The target is glutaredoxin from Bacillaceae.

Target sequence: MKPVSEIIIYTNEQCGFCKQQLDWMRKNGIHYTIKDVKNNEEHRSELIKFGARGTPFTIIKTGSEEHKVLGFNKAKLEKLLL

Starting antibody Fv, numbered sequentially along each chain: VH: EVQLQESGPSLVKPSQTLSLTCSVTGDSITSNDWSWIRKFPGNKLEYMGYIEYDGDAYYHPSLKSRISITRDTSKNQYYLQLNSVTTEDTATYYCARDTYEYWGQGTSVTVSS VL: DIVLTQSPATLSVTPGDSVSLSCRASQSVMLFFHWYQQKSHESPRLLIKYASILASGIPSRFSGSGSGTDFTLSINSVETEDFGMYFCQQIYFYTTTFGGGTKLEIK

Computed backbone of the complex, before any changes:
């Protein structure tokens, strides 16, 4: 798989799956940027432009490619990040 | 100028497979997510499922045992298969981009002997 | 499934009236919620996306508000082309559902 250059996670603090995903990422030593969508209108606008259907919503950039992961989809995250 | 167009049979017999095609112009099917929705007599809308930009498909649980959504990226088309149809599958079928601002015109399908 | 309950089922108004249509979700869908208009023999037309964002090409007399479980579509000064069916939709995760609709009709 091509090298990961950026990981962005759109989150809402009241989201249980968001907490689970962040715990999993810390345990695996994965570095990421959090974008809170509850209190930040710009982050909500970004989420909306992706056509997202929930949180956590993860954007993984590898070179010129961009991958979108809806929810804490552990299997898909493992394939893209590990 | 994104346009979606449904095509397929207007009449299908019970127990057969309904197969529909959505042809997309003005956008690449690998750049967005794409849905199938149907409207029953009586104006009830049902979301059937969608295919993600990378080809993974997700289905409404009530249809999961008999639905398949696939695509052909070289033709810029995605497809609906619904197996073992009954008269209760009589509906107008729509394809739509999953951001829902672009819908096809709808295709009427009757399931009848 | 998340159940969406629209009320009222029918709303009879005179052109120029301002109206509000209600949709209640059985669980929180946060902002993942849309409103549609559908006229006879037409495809649904997206009016409001993500609870409050006016869709492209939709007149500003339409607006949406709410989050979580309680959502409202407002039409300020109803025009004759506004009569028809209105549907709410939640798009939360994989199991999208629609409300049963509100018919807006001339009094």
């Amino acid at each position: 798989m091509k090298p990961v250059s950026e990981i962005i996670i759109y989150t809402n603090e009241q989201c249980g799956f968001c907490k689970q995903q962040l715990d999993w990422m810390r345990k695996n030593g994965i570095h990421y940027t959090i974008k809170d969508v509850k209190n930040n209108e710009e982050h909500r606008s970004e989420l909306i432009k992706f056509g997202a259907r929930g949180t956590p919503f993860t954007i993984i950039k590898t070179g010129s490619e961009e991958h979108k992961v809806l929810g804490f989809n552990k299997a898909k995250l493992e394939k893209l990040l590990l | 100028e994104v346009q979606l167009q449904e095509s397929g049979p207007s009449l299908v017999k019970p127990s057969q497979t309904l197969s529909l095609t959505c042809s997309v112009t003005g956008d690449s099917i690998t750049s967005n997510d794409w849905s199938w929705i149907r409207k029953f007599p009586g104006n009830k809308l049902e979301y059937m499922g969608y295919i993600e930009y990378d080809g993974d498909a997700y289905y409404h649980p009530s249809l999961k045992s008999r639905i398949s959504i696939t695509r052909d990226t070289s033709k810029n088309q995605y497809y609906l298969q619904l197996n073992s149809v009954t008269t209760e599958d009589t509906a107008t079928y729509y394809c739509a981009r999953d951001t829902y601002e672009y819908w096809g015109q709808g295709t009427s399908v009757t399931v009848s002997s | 499934d998340i159940v969406l309950t629209q009320s009222p089922a029918t709303l009879s108004v005179t052109p120029g009236d301002s109206v509000s249509l209600s949709c209640r979700a059985s669980q929180s869908v946060m902002l993942f919620f849309h409103w549609y208009q559908q006229k006879s023999h037409e495809s649904p037309r997206l009016l409001i996306k993500y609870a409050s964002i006016l869709a492209s090409g939709i007149p500003s007399r339409f607006s949406g508000s709410g989050s979580g479980t309680d959502f409202t579509l407002s039409i300020n000064s109803v025009e004759t082309e506004d009569f028809g069916m209105y549907f709410c939709q939640q798009i939360y995760f994989y199991t999208t559902t629609f409300g049963g609709g509100t018919k807006l009709e001339i009094k």

All structures and effects described here come from a structure prediction model and may not reflect real binding.

## Trial 1

VH T99F + VL Y50F + VL Y94F is predicted to be strongly deleterious. In the starting design, our reference, VH T99 grazes target G51, VL Y50 packs against target I48 and hydrogen-bonds to the A52 backbone, and VL Y94 rests on target L70. The variant cannot be placed confidently. Added bulk or the missing hydroxyls could be responsible.

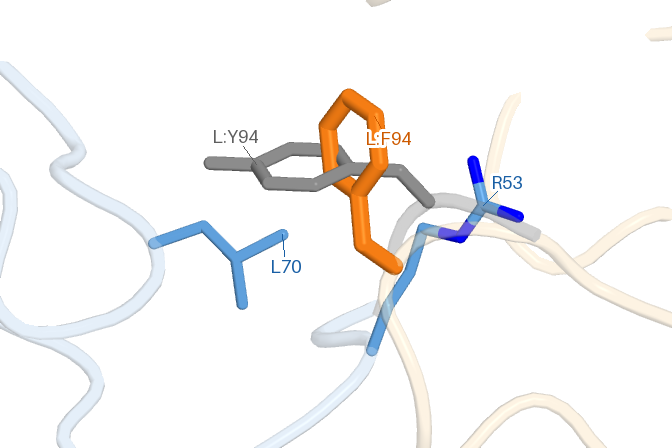
VL Y94F near target R53 and L70, with the variant laid onto the reference pose (old side chain gray, new orange, target blue). Throughout, dashed lines are the polar contacts of just the one model drawn; some don't hold up in repeat predictions, and the text doesn't count them.

## Trial 2

VL F93G is predicted to be neutral, so the reference stays. This CDR-L3 position loses its packing against target G54, T55 and L70, but still hydrogen-bonds to target R53 through its backbone. VL Y94 gains a hydrogen bond to target N73, while VH Y53 leaves target H67. The main chain seems to matter more here than the ring.

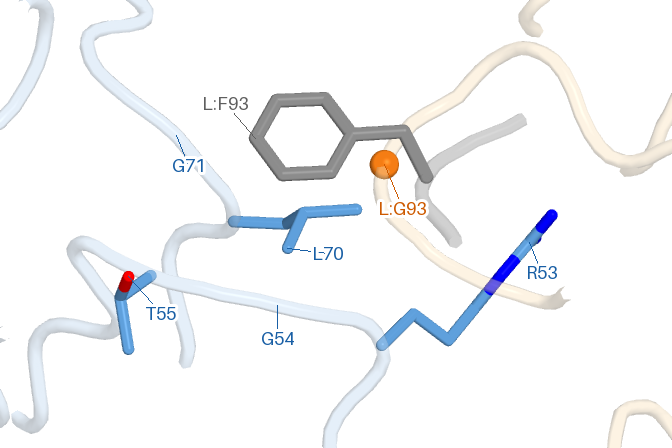
VL F93G with target R53, G54, T55, L70 and G71.

## Trial 3

VL Y92L + VL F93M is expected to be a stronger binder and becomes the reference. VL L92 only brushes target R53 and G54, where tyrosine packed on G54. VL M93 keeps the backbone bonds to R53 and covers target G54 and L70, though not T55. VH Y53 again leaves target H67. These thinner contacts do not explain the gain.

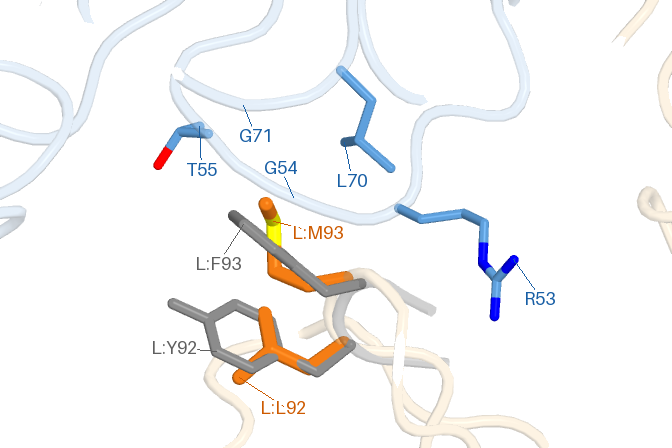
VL Y92L + VL F93M beside target R53, G54, T55 and L70.

## Trial 4

VL L31F is predicted to be beneficial and is carried forward. Leucine at this CDR-L1 position packs on target I48, whereas phenylalanine spans R44, L47 and I48 of the same helix. Neighboring VL M30 also settles against target N12. The broad ring probably buries more of the helix's nonpolar surface, including the aliphatic part of the arginine.

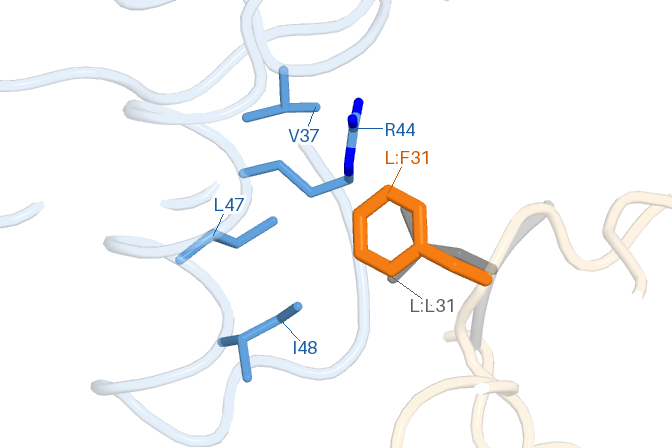
VL L31F with target V37, R44, L47 and I48.

## Trial 5

VH D54N + VL F32W + VL Y50L is predicted to bind much worse. The uncharged VH N54 gives up a salt bridge to target K76. VL L50 still packs on target I48 but cannot hydrogen-bond to the A52 backbone. VL W32 keeps phenylalanine's contacts, although VL F31 slips off target L47. The lost polar interactions are plausible causes.

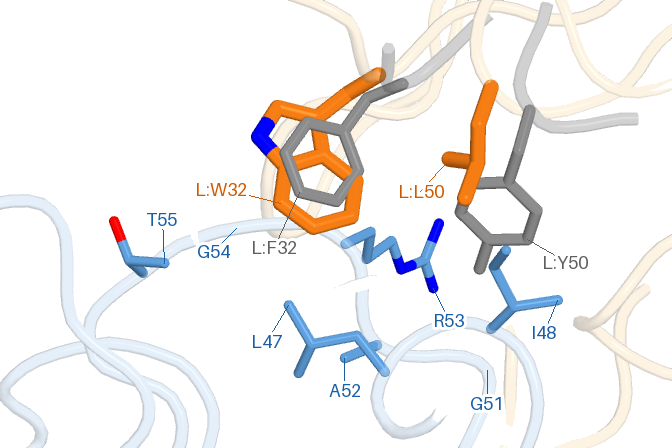
VL F32W + VL Y50L around target L47, I48 and the G51–T55 loop.

## Trial 6

VH E52P + VH Y53L + VL F32Y is expected to be a weaker binder. CDR-H2 largely lets go: VH E52 and D54 no longer pair with target K76, and VH position 53 leaves target K68. VL Y32 trades packing on target L47 for hydrogen bonds to the A52 and G54 backbone. Target R53 gains bonds to the VL I91 and T95 backbone but loses VH Y47 and Y50. The new bonds apparently cannot offset these losses.

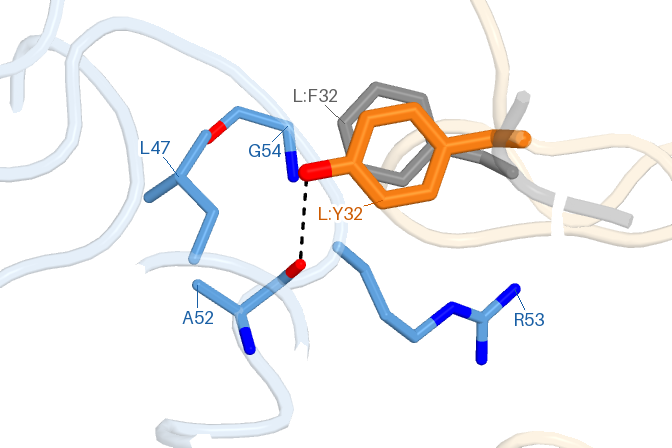
VL F32Y with target L47, A52, R53 and G54.

## Trial 7

For VL Y50L + VL L92G, the prediction is strongly deleterious. No reliable pose emerges. VL L92 hardly touched the target, though glycine may loosen CDR-L3. Replacing VL Y50 again removes the hydroxyl available to the target A52 backbone, a feature shared with trials 1 and 5.

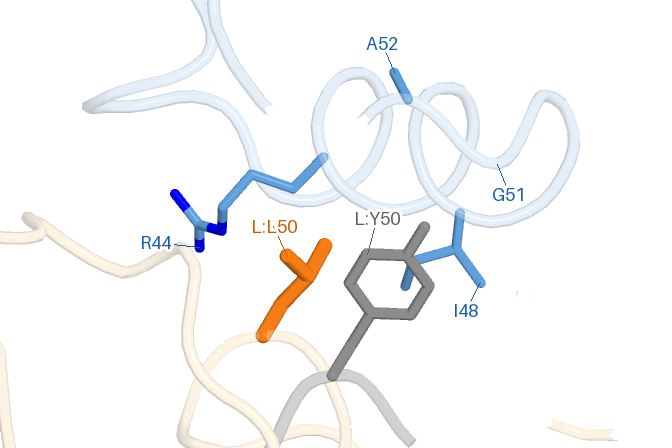
VL Y50L near target R44, I48, G51 and A52.

## Trial 8

VH D98I + VL M30E is predicted to bind about as well as the reference and is not kept. In CDR-H3, a salt bridge to target R53 becomes nonpolar packing. VH Y50 replaces VH Y47 as a hydrogen-bond partner of that arginine, and VL I91 packs against it. VL E30 barely reaches target N12, and VL F31 leaves target L47. Packing around R53 may compensate for the lost charge pair.

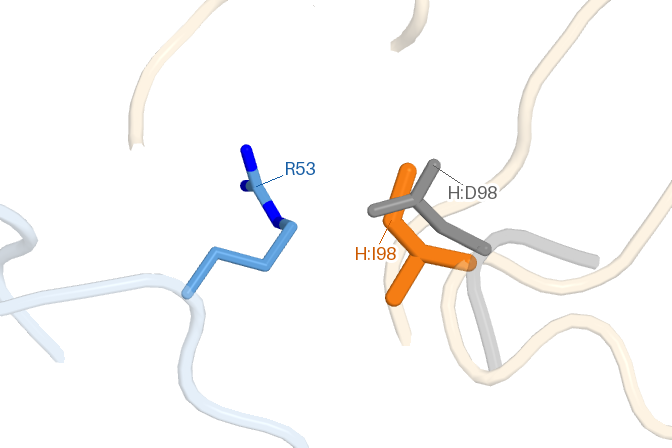
VH D98I beside target R53.

## Trial 9

VH D98I + VL M93G + VL T96S is likewise predicted to be neutral, leaving the reference unchanged. VH I98 again packs on target R53, while VH Y50 stops doing so. VL G93 sheds its packing on target G54 and L70 but retains the backbone bonds to R53, now joined by VL I91 and T95. VL position 96 remains marginal. Main-chain bonding may help the arginine site tolerate these mutations.

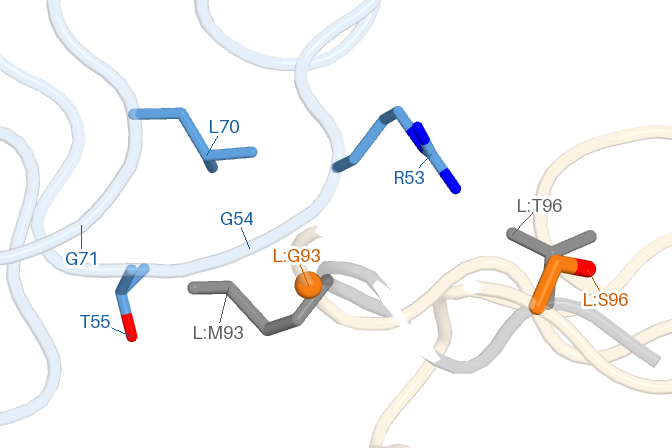
VL M93G + VL T96S with target R53, G54, T55 and L70.

## Trial 10

VL M30E + VL I53V + VL T96S is predicted to bind better, making it the new reference. VL E30 and V53 loosen their contacts with target N12 and I48, respectively, and VL S96 still only skims target R53. The VL I91 and T95 backbone bonds to R53 appear with the VH D98 salt bridge intact. That combination may explain the gain, but no single mutation can be credited.

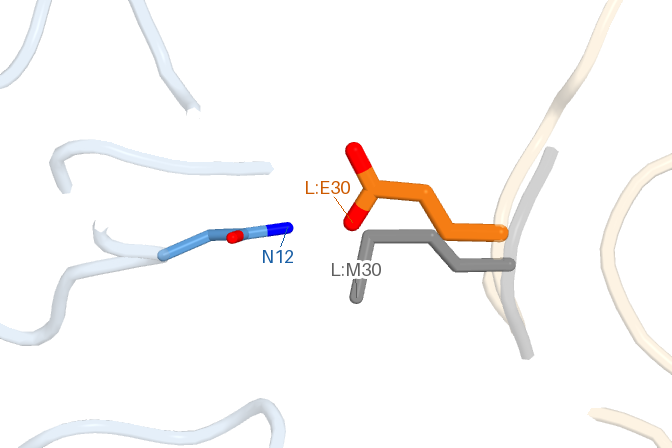
VL M30E near target N12.

## Trial 11

VH D56Y + VH Y58N + VL M93Q is predicted to be deleterious. Both CDR-H2 positions disengage, removing a salt bridge to target K76 and light contact with N73 and K76. VL Q93 keeps its backbone bonds but swaps packing on target G54 and L70 for a hydrogen bond to the T55 backbone. Since glycine was tolerated here, lost packing alone is an unlikely explanation.

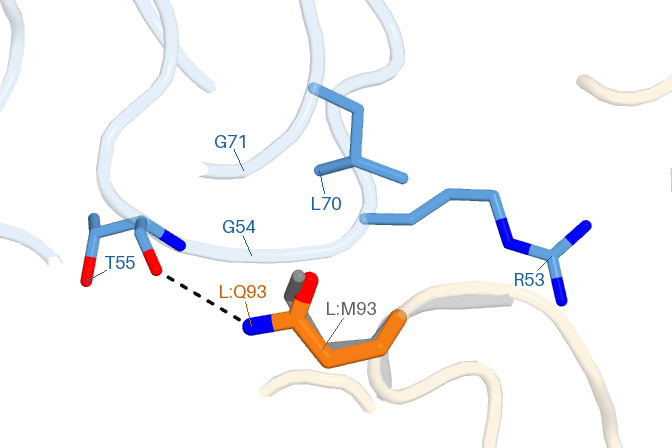
VL M93Q with target R53, G54, T55 and L70.

## Trial 12

With VH Y58W, predicted binding is essentially unchanged, and the reference stands. Tyrosine grazes target N73 and K76, and the larger ring grazes only N73. VH D56 loses its salt bridge to K76, which suggests that this pairing is dispensable.

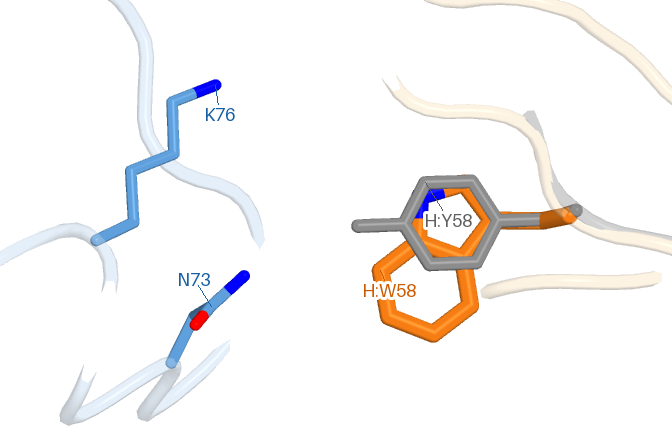
VH Y58W near target N73 and K76.

## Trial 13

VH S31Q is predicted to be neutral and is not adopted. Both side chains make only glancing contact with target K68. This CDR-H1 position probably lies too near the rim for extra length to help.

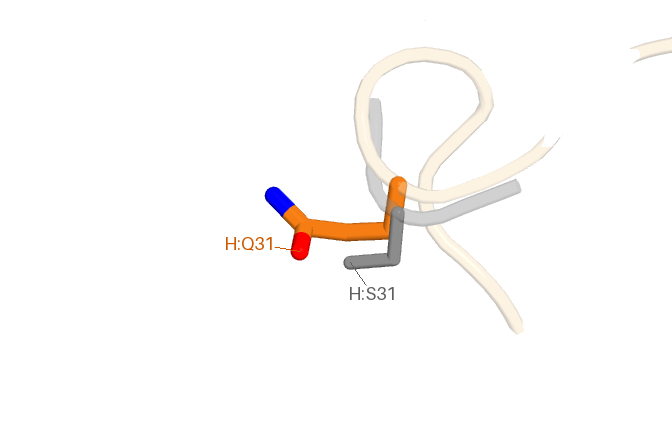
VH S31Q, with no target residue close enough to be drawn.

## Trial 14

VL F32P + VL Y94F is expected to be a much weaker binder. VL F32 covers target L47, A52, R53 and G54, but proline reaches only R53. VL F94 still packs on target L70, without the hydrogen bond that tyrosine makes to its backbone in the reference. VL F31 gains contact with target T55, but VL Y50 loses its bond to target A52, and VL I91 and T95 lose theirs to R53. The disruption seems to spread across the light-chain loops.

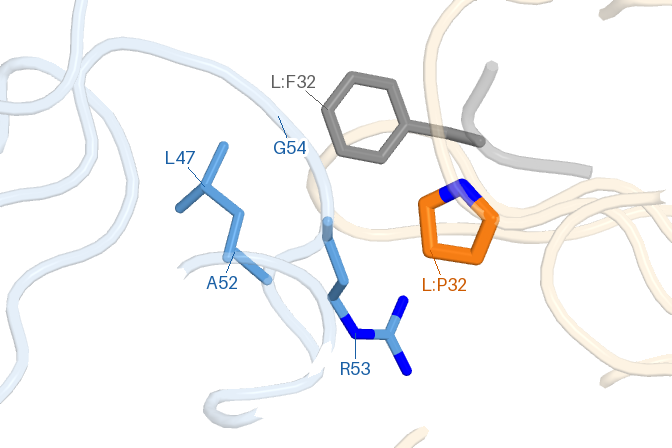
VL F32P with target L47, A52, R53 and G54.

## Trial 15

The predicted effect of VL E30G is neutral, so glutamate stays. Its faint contact with target N12 disappears at no apparent cost, suggesting that this side chain contributes little directly.

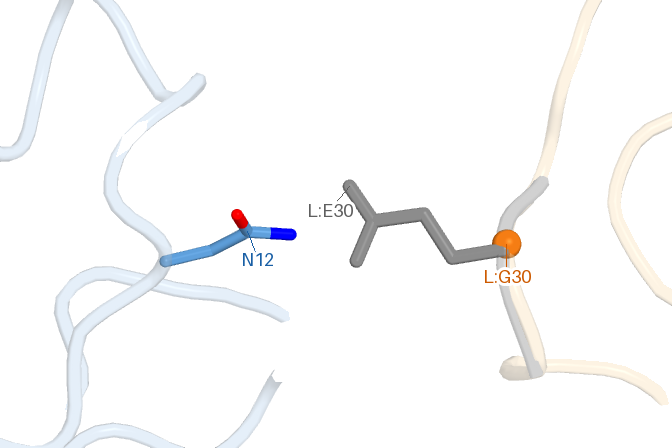
VL E30G near target N12.

## Trial 16

VH D56E is predicted to bind no better or worse, and the reference is retained. The longer side chain keeps its charge but abandons the salt bridge to target K76, merely brushing N73. As in trial 12, VH E52 and D54 may be enough for the lysine.

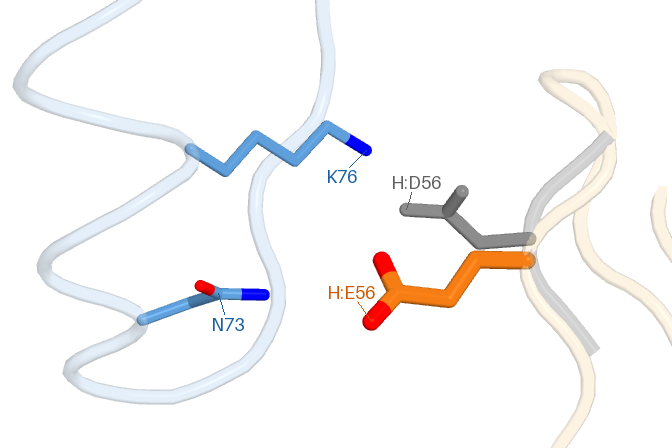
VH D56E with target N73 and K76.

## Trial 17

VH D56H + VL F31Y + VL F32L is predicted to bind far worse. VH H56 leaves target K76, a loss tolerated before. VL position 31 shifts from target V37, R44 and L47 to R44 and I48, and VL L32 retains only target R53. Target L47 thus loses both rings, making disrupted CDR-L1 packing the likelier cause.

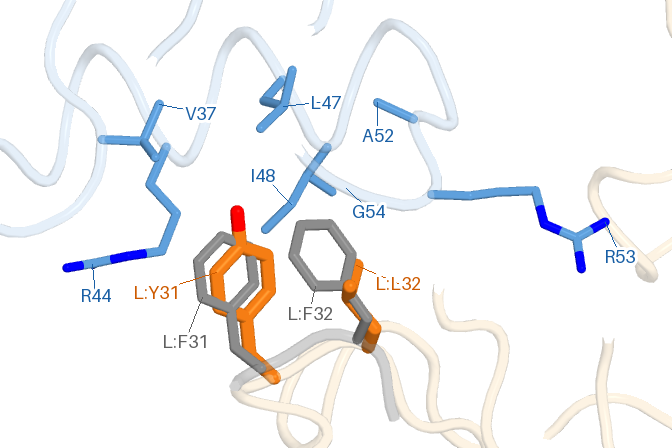
VL F31Y + VL F32L around target V37, R44, L47, I48 and R53.

## Trial 18

VH Y100T + VL F31R + VL S96Y is predicted to be strongly deleterious. VL R31 replaces aromatic packing with a positive charge close to target R44, probably causing repulsion. VH position 100 loses its slight contact with target R53. VL Y96 packs on that arginine, but the VL I91 and T95 backbone bonds vanish, perhaps through crowding.

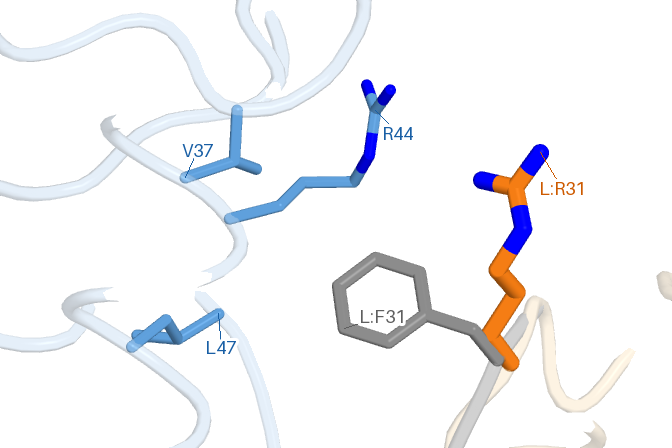
VL F31R with target V37, R44 and L47.

## The final design

The best design is that of trial 10, carrying VL M30E + L31F + I53V + Y92L + F93M + T96S. It has a confidently modelled interface and is predicted to bind much better than the start.

Final sequence: VH: EVQLQESGPSLVKPSQTLSLTCSVTGDSITSNDWSWIRKFPGNKLEYMGYIEYDGDAYYHPSLKSRISITRDTSKNQYYLQLNSVTTEDTATYYCARDTYEYWGQGTSVTVSS VL: DIVLTQSPATLSVTPGDSVSLSCRASQSVEFFFHWYQQKSHESPRLLIKYASVLASGIPSRFSGSGSGTDFTLSINSVETEDFGMYFCQQILMYTSTFGGGTKLEIK

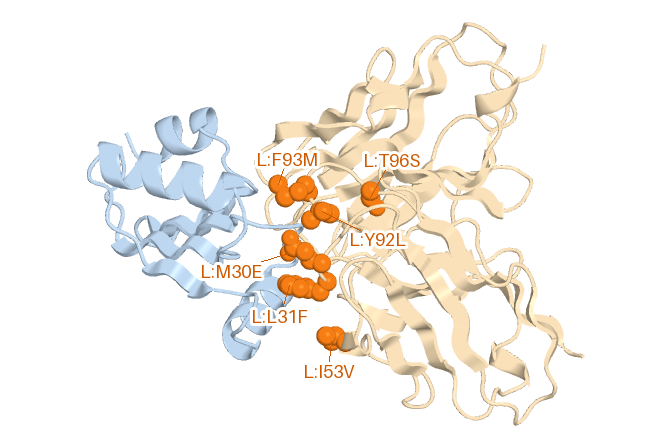
The final complex, with the target pale blue, the binder pale orange and the side chains that differ from the start as orange spheres.

## What this target wants

The predictions favor enclosing target R53, with backbone hydrogen bonds from VL I91, M93 and T95 and side-chain contacts from VH Y47, Y50 and D98. Isoleucine at VH 98 and glycine at VL 93 appear tolerable.

They also favor phenylalanine at VL 31 and 32, covering target V37, R44, L47 and the A52–G54 loop, and tyrosine at VL 50 and 94, bonding to the target backbone at A52 and L70. VL 31 has direct support from a single mutation, while the others were only changed in combinations.

In CDR-H2, the favored pattern is VH Y53 against target K68 and acidic VH E52 and D54 beside target K76. VH D56 seems less important, and VH 31, VH 58 and VL 30 show some latitude.

The predictions argue against a positive charge facing target R44, a smaller side chain at VL 32, removing the hydroxyls of VL Y50 and Y94, and stripping the acidic cluster from target K76.